Interviewer: The target is the RNA polymerase sigma factor 70 region 4 type 2 domain-containing protein from Amycolatopsis. Every structure and every effect on binding discussed here is computed, judged from how a prediction model rated the interface, and none has been measured.

Target sequence: MDRLARDAALGNPELVGRLLTGIAPLLVRYCRARLGRRGDSYRDADEVAADAGRAVLAALPGYAGGPFLRLLYEVVTRTVDEFSLGGPPAAGTELTALLPTLPPLDRDIVLLRVATGLSAAETASVLGLSIGQVRVAQHRALTKLRALL

Starting binder: MKSLREVLEEVREKFIELFEEYPDRDDPEFKEKLEELIEELKELLEDYGIDIDVDFIYVRIEYMPGKRPENMKEEIDFMEELIEEILEEEEEE

Structure prediction before any mutation:
């Protein structure tokens, strides 16, 4: 992904299109987990995911290297935060109501590992942690989530 | 003795059967059977020296967003990703 992002940052529209297609599922999963359903629909979450995709495109010329997934996570997190303005989400997905109960690190781990499906290594790279630190935080967060089932 | 890949494919088939039998993810019987199947996977993998995080697997499947048709596809895709992740970790040893 990093090589594709670096090459797309040079302006090739085909490579930009491939990058956006590859990241779209991650953006949708993230936004649906954070925002849930409104009126029994993910329409608002999916619209915010599209906004995040446009924000990634706008940030792409300034991408200087490093883990592209970190840039992606920063952009989508900011996009959702700006939409939410801190208001409570409607009841929707199984994660949306539980995420605010977690400490910030545990929340990031759950969003990356569970909602978006990144590997432990990818999650570690995004957060600037060791894989061991990811696994410890993951265990702590998952133990709490399992207890709430 | 079966290969690791054969064991993982057999368990994958059991997960697919479970997902097909219980389209309602909130069914308490689904939750029970899901836990049992994940524990079976853990036990089978112990014979190959592999220790998996059963809470991660359970939470990932249980909290997947979306409606049933999208959940089914995502559940199958997750099982494929999980199998490949296990196989990659085996190769790195």
């Amino acid at each position: 992904m990093d090589r594709l992002a670096r090459d797309a940052a040079l302006g090739n529209p085909e490579l930009v299109g491939r990058l956006l297609t590859g990241i779209a599922p991650l953006l949708v999963r993230y936004c649906r987990a954070r925002l849930g359903r409104r009126g029994d629909s993910y329409r608002d979450a999916d619209e915010v995911a599209a906004d995040a995709g446009r924000a990634v495109l706008a940030a792409l010329p300034g991408y200087a290297g490093g883990p592209f997934l970190r840039l992606l996570y920063e952009v989508v997190t900011r996009t959702v935060d700006e939409f939410s303005l801190g208001g409570p989400p409607a009841a929707g997905t199984e994660l949306t109501a539980l995420l605010p109960t977690l400490p910030p690190l545990d929340r990031d781990i759950v969003l990356l590992r569970v909602a978006t499906g990144l590997s432990a290594a990818e999650t570690a790279s995004v957060l600037g942690l060791s894989i061991g630190q990811v696994r410890v935080a993951q265990h702590r967060a998952l133990t709490k989530l399992r207890a709430l089932l | 003795m079966k290969s690791l890949r054969e064991v993982l494919e057999e368990v994958r088939e059991k997960f697919i059967e479970l997902f097909e039998e219980y389209p309602d993810r909130d069914d308490p019987e689904f939750k029970e059977k899901l836990e049992e199947l994940i524990e079976e996977l853990k036990e089978l993998l112990e014979d190959y020296g592999i220790d998996i995080d059963v809470d991660f697997i359970y939470v990932r499947i249980e909290y997947m967003p979306g409606k049933r048709p999208e959940n089914m596809k995502e559940e199958i895709d997750f099982m494929e990703e999980l199998i490949e992740e296990i196989l990659e970790e085996e190769e790195e040893e």

Interviewer: The first design makes one swap in the binder, R60Y. What happens?

Designer: Predicted affinity falls, so the starting binder stays the incumbent. R60 sits on the binder's third helix, where it packs against the target's V114 with the target's R29, also positive, close by. With Y60 the model finds no placement it trusts. Removing a positive charge near R29 might have been expected to help, so the contacts don't explain the loss.

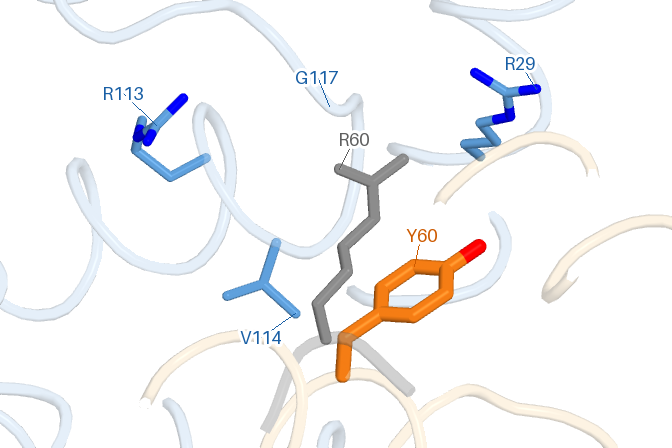
Close-up of R60Y, with the old side chain in gray, the new one in orange and the target's R29, R113, V114 and G117 in blue. The close-ups each come from a single predicted structure, whose polar contacts are dashed; the text follows the consensus of the predictions, so the two can differ.

Interviewer: Next come four swaps together: F56D, Y58F, P65W and E81N.

Designer: Predicted binding is essentially unchanged, and the incumbent stays. On helix 3, F56 packs on the target's R113, V114, Q138 and L142; D56 keeps only L142 and adds a hydrogen bond to Q138. F58 still covers the target's R146 but loses L149. P65, in the loop after that helix, gives up a marginal touch on R32 and Y42, while position 81 has no steady contact either way. The binder also shifts, and its D53 gains a hydrogen bond to the target's H139. New polar contacts may offset the lost packing.

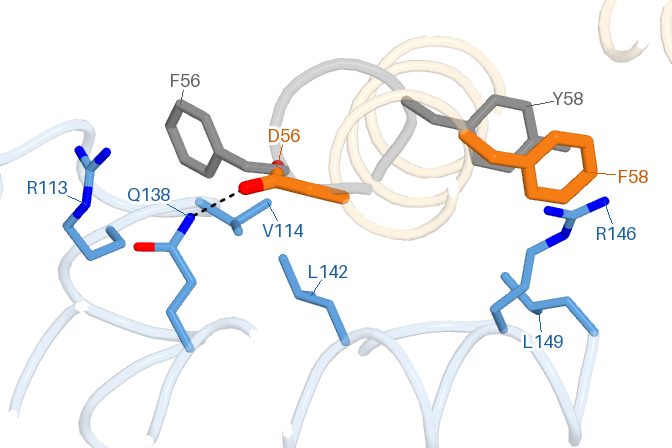
Close-up of F56D and Y58F, with the target's R113, V114, Q138, L142, R146 and L149.

Interviewer: Back to position 60, this time with R60Q alone.

Designer: The modelled interface deteriorates, and the incumbent holds. The starting contacts are the same as before, V114 and the nearby R29, and Q60 is given no reliable placement. Glutamine is polar but uncharged and shorter than arginine, so it may not replace what the longer side chain does here.

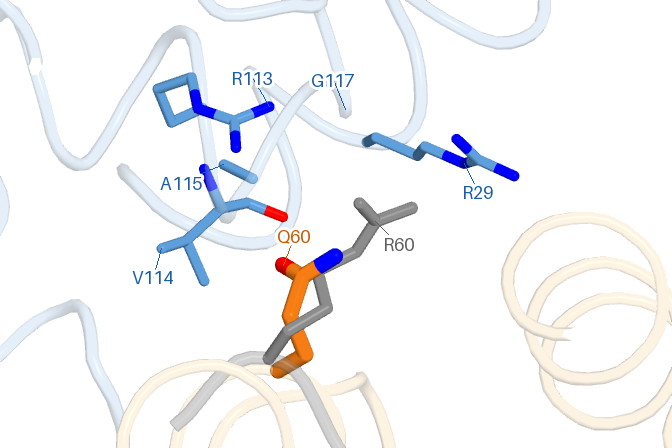
Close-up of R60Q, with the target's R29, R113, V114, A115 and G117.

Interviewer: One position earlier on the same helix, the swap is V59F.

Designer: This one is a predicted gain, and V59F is carried forward in a new incumbent. V59 packs on the target's V114, L142 and L145. F59 keeps all three and also reaches R146 and L149, though Y58 lets go of L149. The likely reason is size: a larger, greasy ring covers more of this mostly hydrophobic patch.

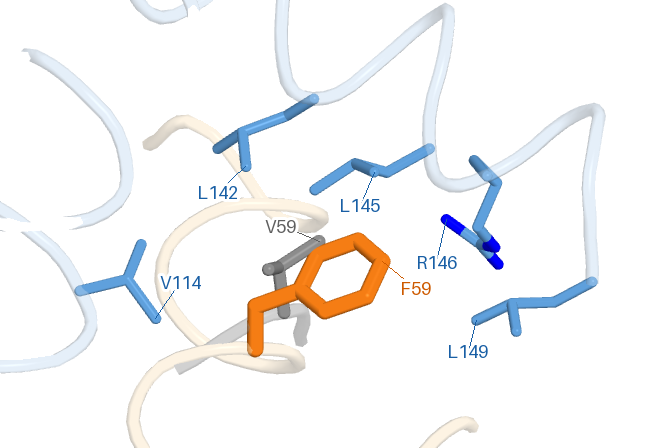
Close-up of V59F, with the target's V114, L142, L145, R146 and L149.

Interviewer: Now F59I, P65G and E89L, all on that incumbent.

Designer: No real change in predicted binding, so the incumbent stays. I59 retains every contact of F59 except L149. G65 loses only marginal touches on the target's R29, R32 and Y42. On helix 4, E89 has a salt bridge with the target's R113, and L89 merely grazes R135. Isoleucine is still bulky and hydrophobic, which may be why the patch tolerates it, but nothing here separates the three effects.

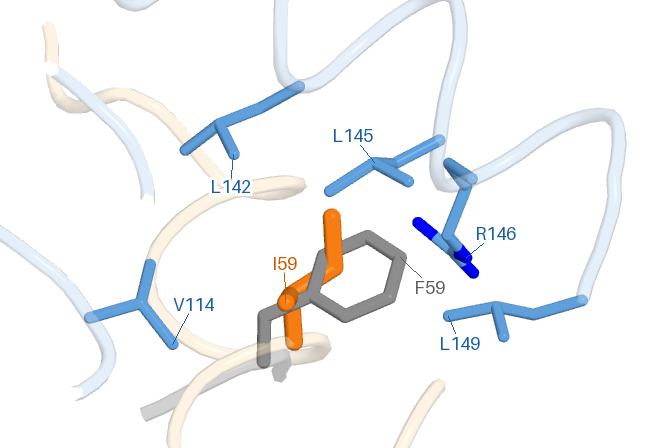
Close-up of F59I, with the target's V114, L142, L145, R146 and L149.

Interviewer: The next design combines E35S, R60L, E89D and E92R.

Designer: It brings a large predicted loss, and the incumbent is kept. Three salt bridges are at stake: E35 with the target's R146, E89 with R113 and E92 with R135. R60's side chain also hydrogen-bonds to the backbone of V114. None of the replacements has a trustworthy placement. Losing negative charge opposite arginines probably contributes, but the four can't be told apart.

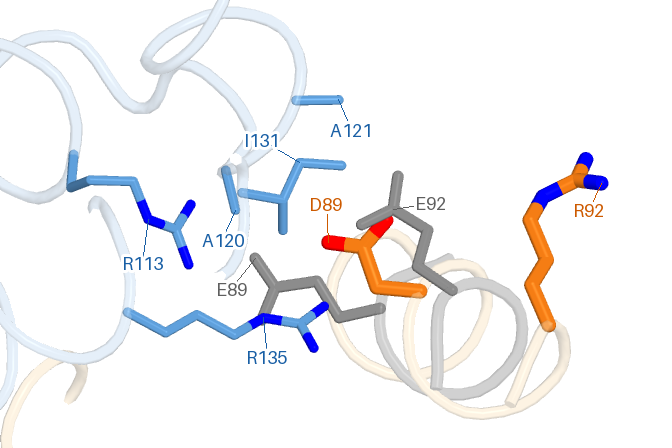
Close-up of E89D and E92R laid onto the earlier design's pose, with the target's R113, A120, A121, I131 and R135.

Interviewer: What about F56Q, R60E and K67D together?

Designer: Predicted binding is strongly reduced, so nothing is carried forward. F56 packs on R113, V114, Q138 and L142 of the target, and R60 holds V114 by packing and a hydrogen bond to its backbone. K67, in the loop, has no steady contact to lose. The model can't place the new side chains with confidence. A plausible cause is polar glutamine standing where a hydrophobic ring was, though R60E could be equally responsible.

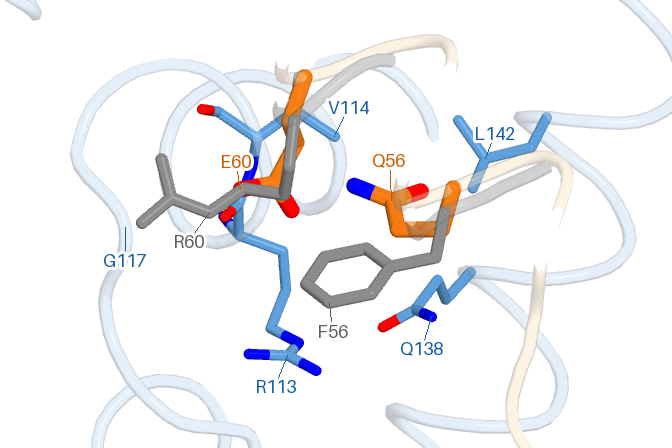
Close-up of F56Q and R60E laid onto the earlier design's pose, with the target's R113, V114, G117, Q138 and L142.

Interviewer: Then D53H, F56W, F59M and R60V.

Designer: These are expected to hurt badly, and the incumbent remains. D53, in the loop before helix 3, hydrogen-bonds to the target's Q138. F56 and F59 cover the hydrophobic patch between them, and R60 holds V114. All four positions lose a dependable placement. Tryptophan is hydrophobic but bulkier than phenylalanine, so it may not fit, yet the blame can't be assigned to any one swap.

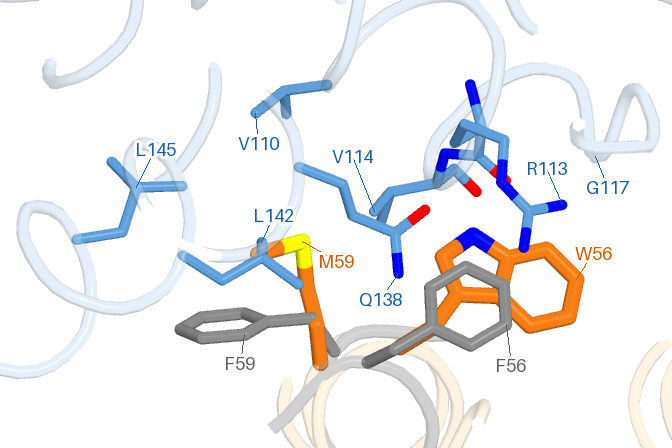
Close-up of F59M and F56W laid onto the earlier design's pose, with the target's V110, R113, V114, G117, Q138, L142 and L145.

Interviewer: And D53H again, now with R60Y, Y63K and E93D?

Designer: Predicted affinity drops sharply, leaving the incumbent in place. Y63, near the end of helix 3, packs on the target's E94 and L95 and hydrogen-bonds to E94. D53 and R60 have their contacts with Q138 and V114, while E93 has none that is steady. No new side chain is placed reliably. The two swaps at touching positions 53 and 60 could each matter, as could Y63K, and this design doesn't say which.

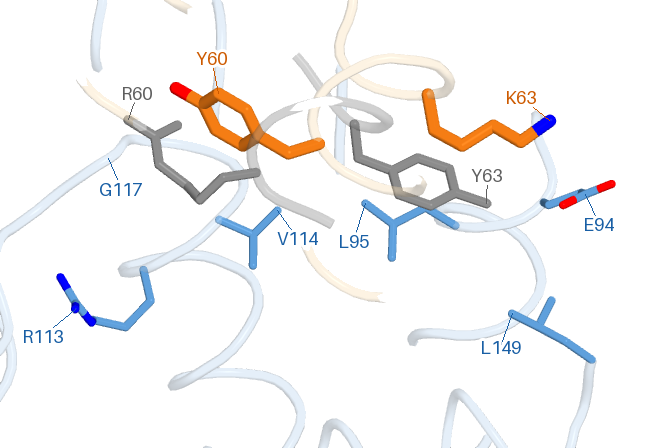
Close-up of Y63K and R60Y, with the target's E94, L95, R113, V114, G117 and L149.

Interviewer: The next set is F56L, K67Y, E74F and F78M.

Designer: The modelled interface improves, and all four swaps join the incumbent. L56 still packs on the target's R113 and V114, though it loses Q138 and L142. Y67 gains packing on R29, F74 on helix 4 just reaches G117, and M78 has no steady contact yet. Elsewhere, the binder's D53 picks up H139. Extra hydrophobic and aromatic surface may be paying for the smaller side chain at 56, but the credit belongs to the group.

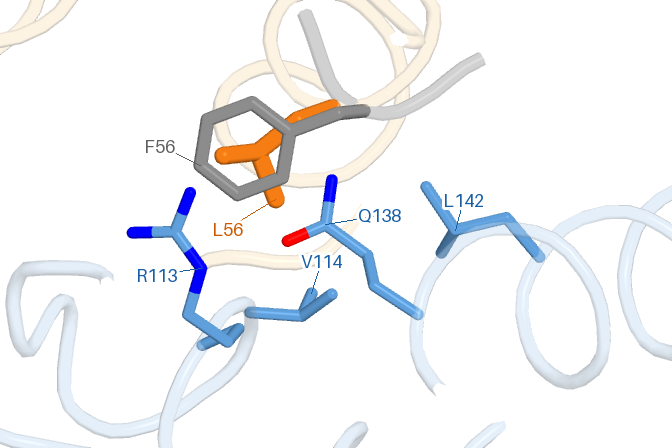
Close-up of F56L, with the target's R113, V114, Q138 and L142.

Interviewer: On that new incumbent, E13R, Y63K and E81K.

Designer: Another predicted gain, and all three are carried forward. E81 on helix 4 has a salt bridge with the target's R113; K81 instead pairs with E122 and hydrogen-bonds to the backbone of G117. K63 gives up L95 but keeps L149. Position 13 touches nothing before or after. M64 now packs on A33 and V114. Lysine's positive charge suits E122, a likely part of the gain, though no swap is tested alone.

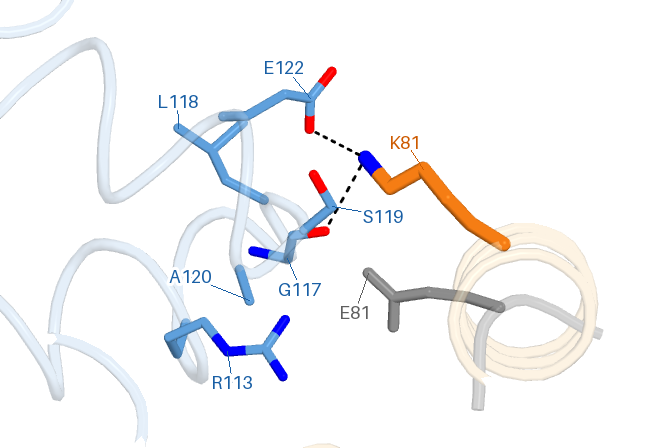
Close-up of E81K, with the target's R113, G117, L118, S119, A120 and E122.

Interviewer: How do E32K, R60A and M64G do?

Designer: Predicted binding is reduced, and the incumbent stands. R60 now does a lot: its side chain hydrogen-bonds to the backbones of the target's R113 and L118 and packs on V114 and G117, while its own backbone bonds to R29. A60 keeps only a faint touch on V114. M64 packs on R29, A33, V114 and A115, all lost with glycine. E32 has no steady contact. Two side chains cut short probably leave too little surface buried.

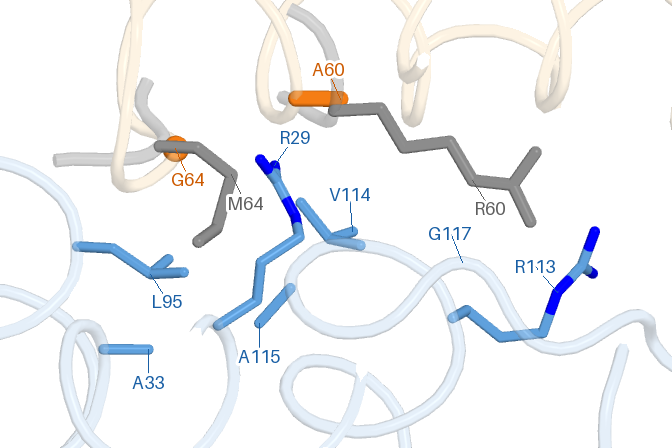
Close-up of R60A and M64G, with the target's R29, A33, L95, R113, V114, A115 and G117.

Interviewer: And D53G, R60Q and M78I?

Designer: A large predicted loss; the incumbent is unchanged. Q60 preserves the backbone bond to R29, the bond to R113's backbone and the packing on V114, but loses L118 and G117. I78 keeps G117 and drops R29. G53 loses a marginal contact with Q138, H139 and L142. These losses look modest beside the size of the fall, so the contacts explain it only in part.

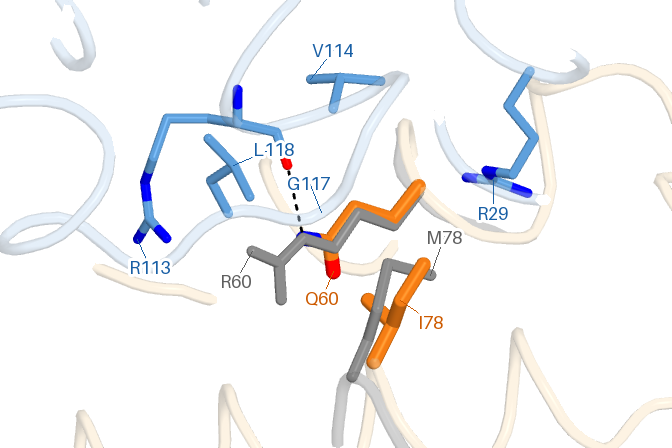
Close-up of R60Q and M78I, with the target's R29, R113, V114, G117 and L118.

Interviewer: Next, D53F, D55H and Y58Q.

Designer: The modelled interface deteriorates severely, and the incumbent is retained. D55, at the start of helix 3, has a salt bridge with the target's R146 and packs on L142; Y58 also packs on R146. After the swaps, none of the three positions has a steady contact, and the binder settles in a different pose. Losing the negative charge opposite R146 is a reasonable suspect.

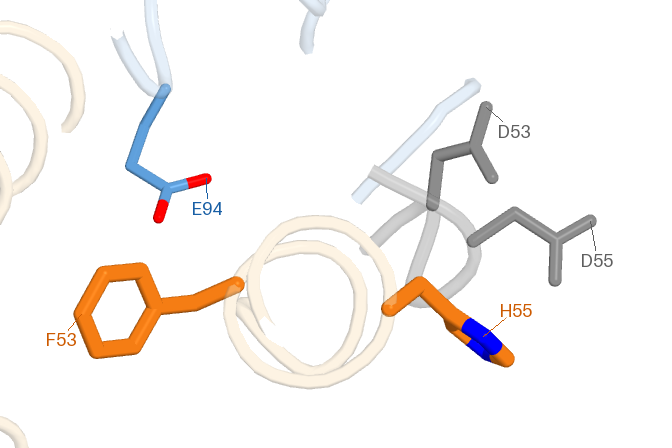
Close-up of D55H and D53F, with the old binder laid onto the new pose and the target's E94.

Interviewer: A single swap now, D77E.

Designer: Predicted binding is unchanged, so the incumbent stays as it is. Position 77 on helix 4 has no steady target contact with either residue, and both are negatively charged, so little is there to alter.

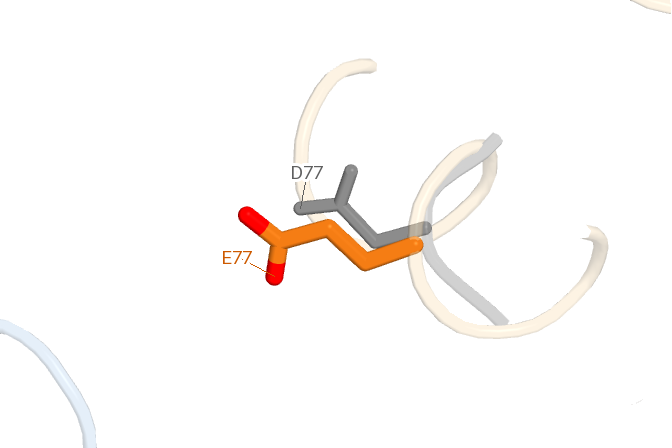
Close-up of D77E, where no target residue is close enough to be drawn.

Interviewer: Then L56E, Y58N, M64N and E85D.

Designer: Predicted affinity falls heavily, and the incumbent is kept. L56 packs on the target's R113, V114 and L142, and M64 on R29, A33, V114 and A115. E85 forms salt bridges with R113 and R135. The replacements have no dependable placement. Polar groups at 56 and 64 would sit poorly against hydrophobic neighbors, which may explain part of it.

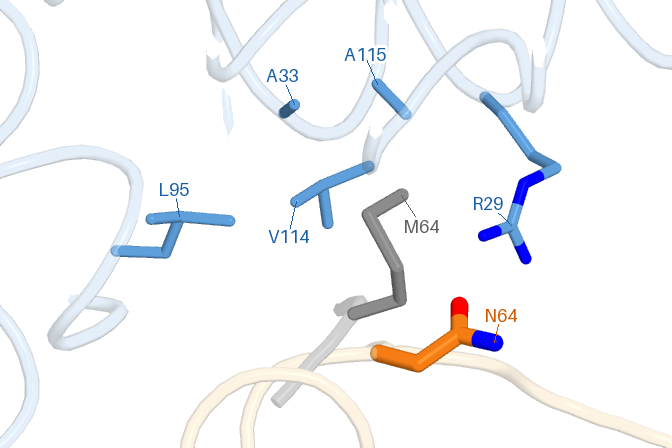
Close-up of M64N laid onto the earlier design's pose, with the target's R29, A33, L95, V114 and A115.

Interviewer: What do K81R, E85W and E89D do on helix 4?

Designer: They are expected to hurt, and by a wide margin; the incumbent stays. K81 pairs with the target's E122, E85 with R113 and R135, and E89 with R135. The model no longer places these positions reliably. K81R and E89D preserve charge, so E85W, which removes it, is the natural suspect, but it isn't isolated.

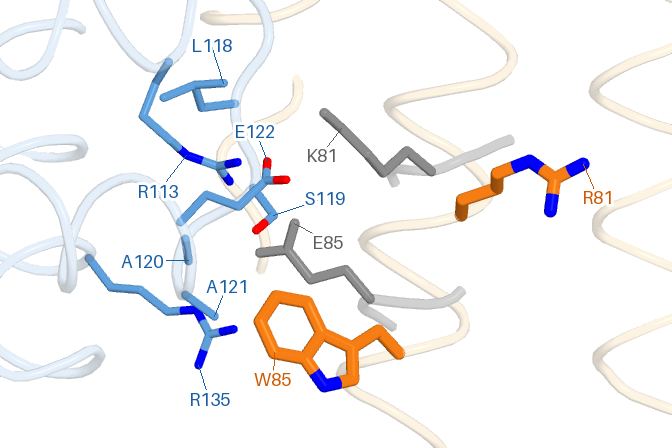
Close-up of E85W and K81R laid onto the earlier design's pose, with the target's R113, L118, S119, A120, A121, E122 and R135.

Interviewer: And R60M, P65V, K81E and E89R?

Designer: Again a large predicted loss, with nothing carried forward. K81E puts a negative charge near the target's E122, and E89R a positive one near R135, so repulsion is a likely factor. R60's bonds and P65's packing on R32, A33 and Y42 are also in play, and no replacement is placed with confidence.

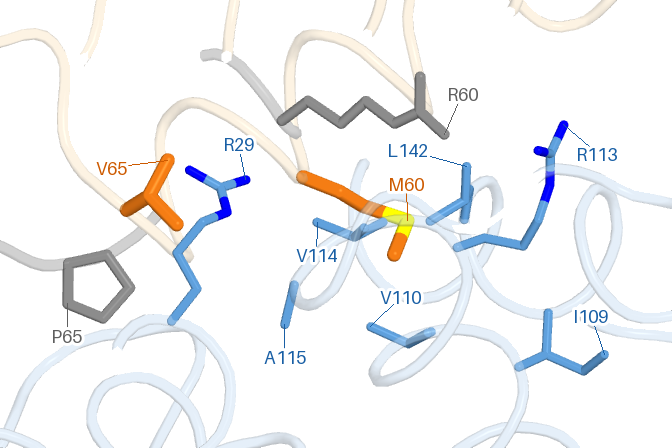
Close-up of R60M and P65V laid onto the earlier design's pose, with the target's R29, I109, V110, R113, V114, A115 and L142.

Interviewer: So which design is best overall?

Designer: The one with V59F, then F56L, K67Y, E74F and F78M, then E13R, Y63K and E81K. Its predicted binding is far better than the starting binder's, and the model is confident of its interface.

Final binder: MKSLREVLEEVRRKFIELFEEYPDRDDPEFKEKLEELIEELKELLEDYGIDIDVDLIYFRIEKMPGYRPENMKFEIDMMEKLIEEILEEEEEE

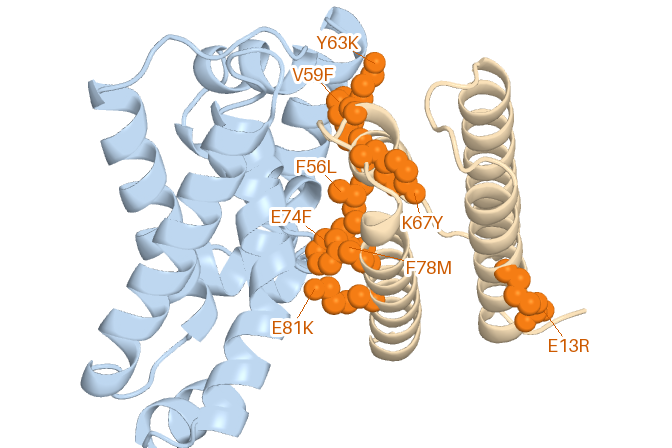
The whole final complex, with the target in pale blue, the binder in pale orange and the side chains that differ from the start as orange spheres.

Interviewer: What does this target want from a binder?

Designer: The predictions favor a hydrophobic core on helix 3, flanked by charges that answer the target's own. Position 59 has the clearest lesson: phenylalanine beats valine when swapped alone, and isoleucine seems tolerated. Position 56 appears to want a mid-sized hydrophobic residue. Leucine is in the best design, while glutamine, tryptophan and glutamate appear only in groups that lose badly, though aspartate once passes in a shifted pose.

R60 is worth keeping. Tyrosine and glutamine each lose when tested alone, and every group that changes it loses too. In the final design it combines packing on V114 and G117 with bonds to the target's backbone.

The target's arginines favor acids opposite them: D55 for R146, E85 for R113 and R135, E89 for R135. The evidence comes from groups, and E89L once passes without harm. K81 suits E122. Around R29, the final design has M64, F74 and M78, and shrinking M64 to glycine or making it polar accompanies losses.

What to avoid, then, is polar side chains in the hydrophobic core, like charges facing each other, and any replacement of R60. Position 77, which touches nothing, matters little in its one conservative swap.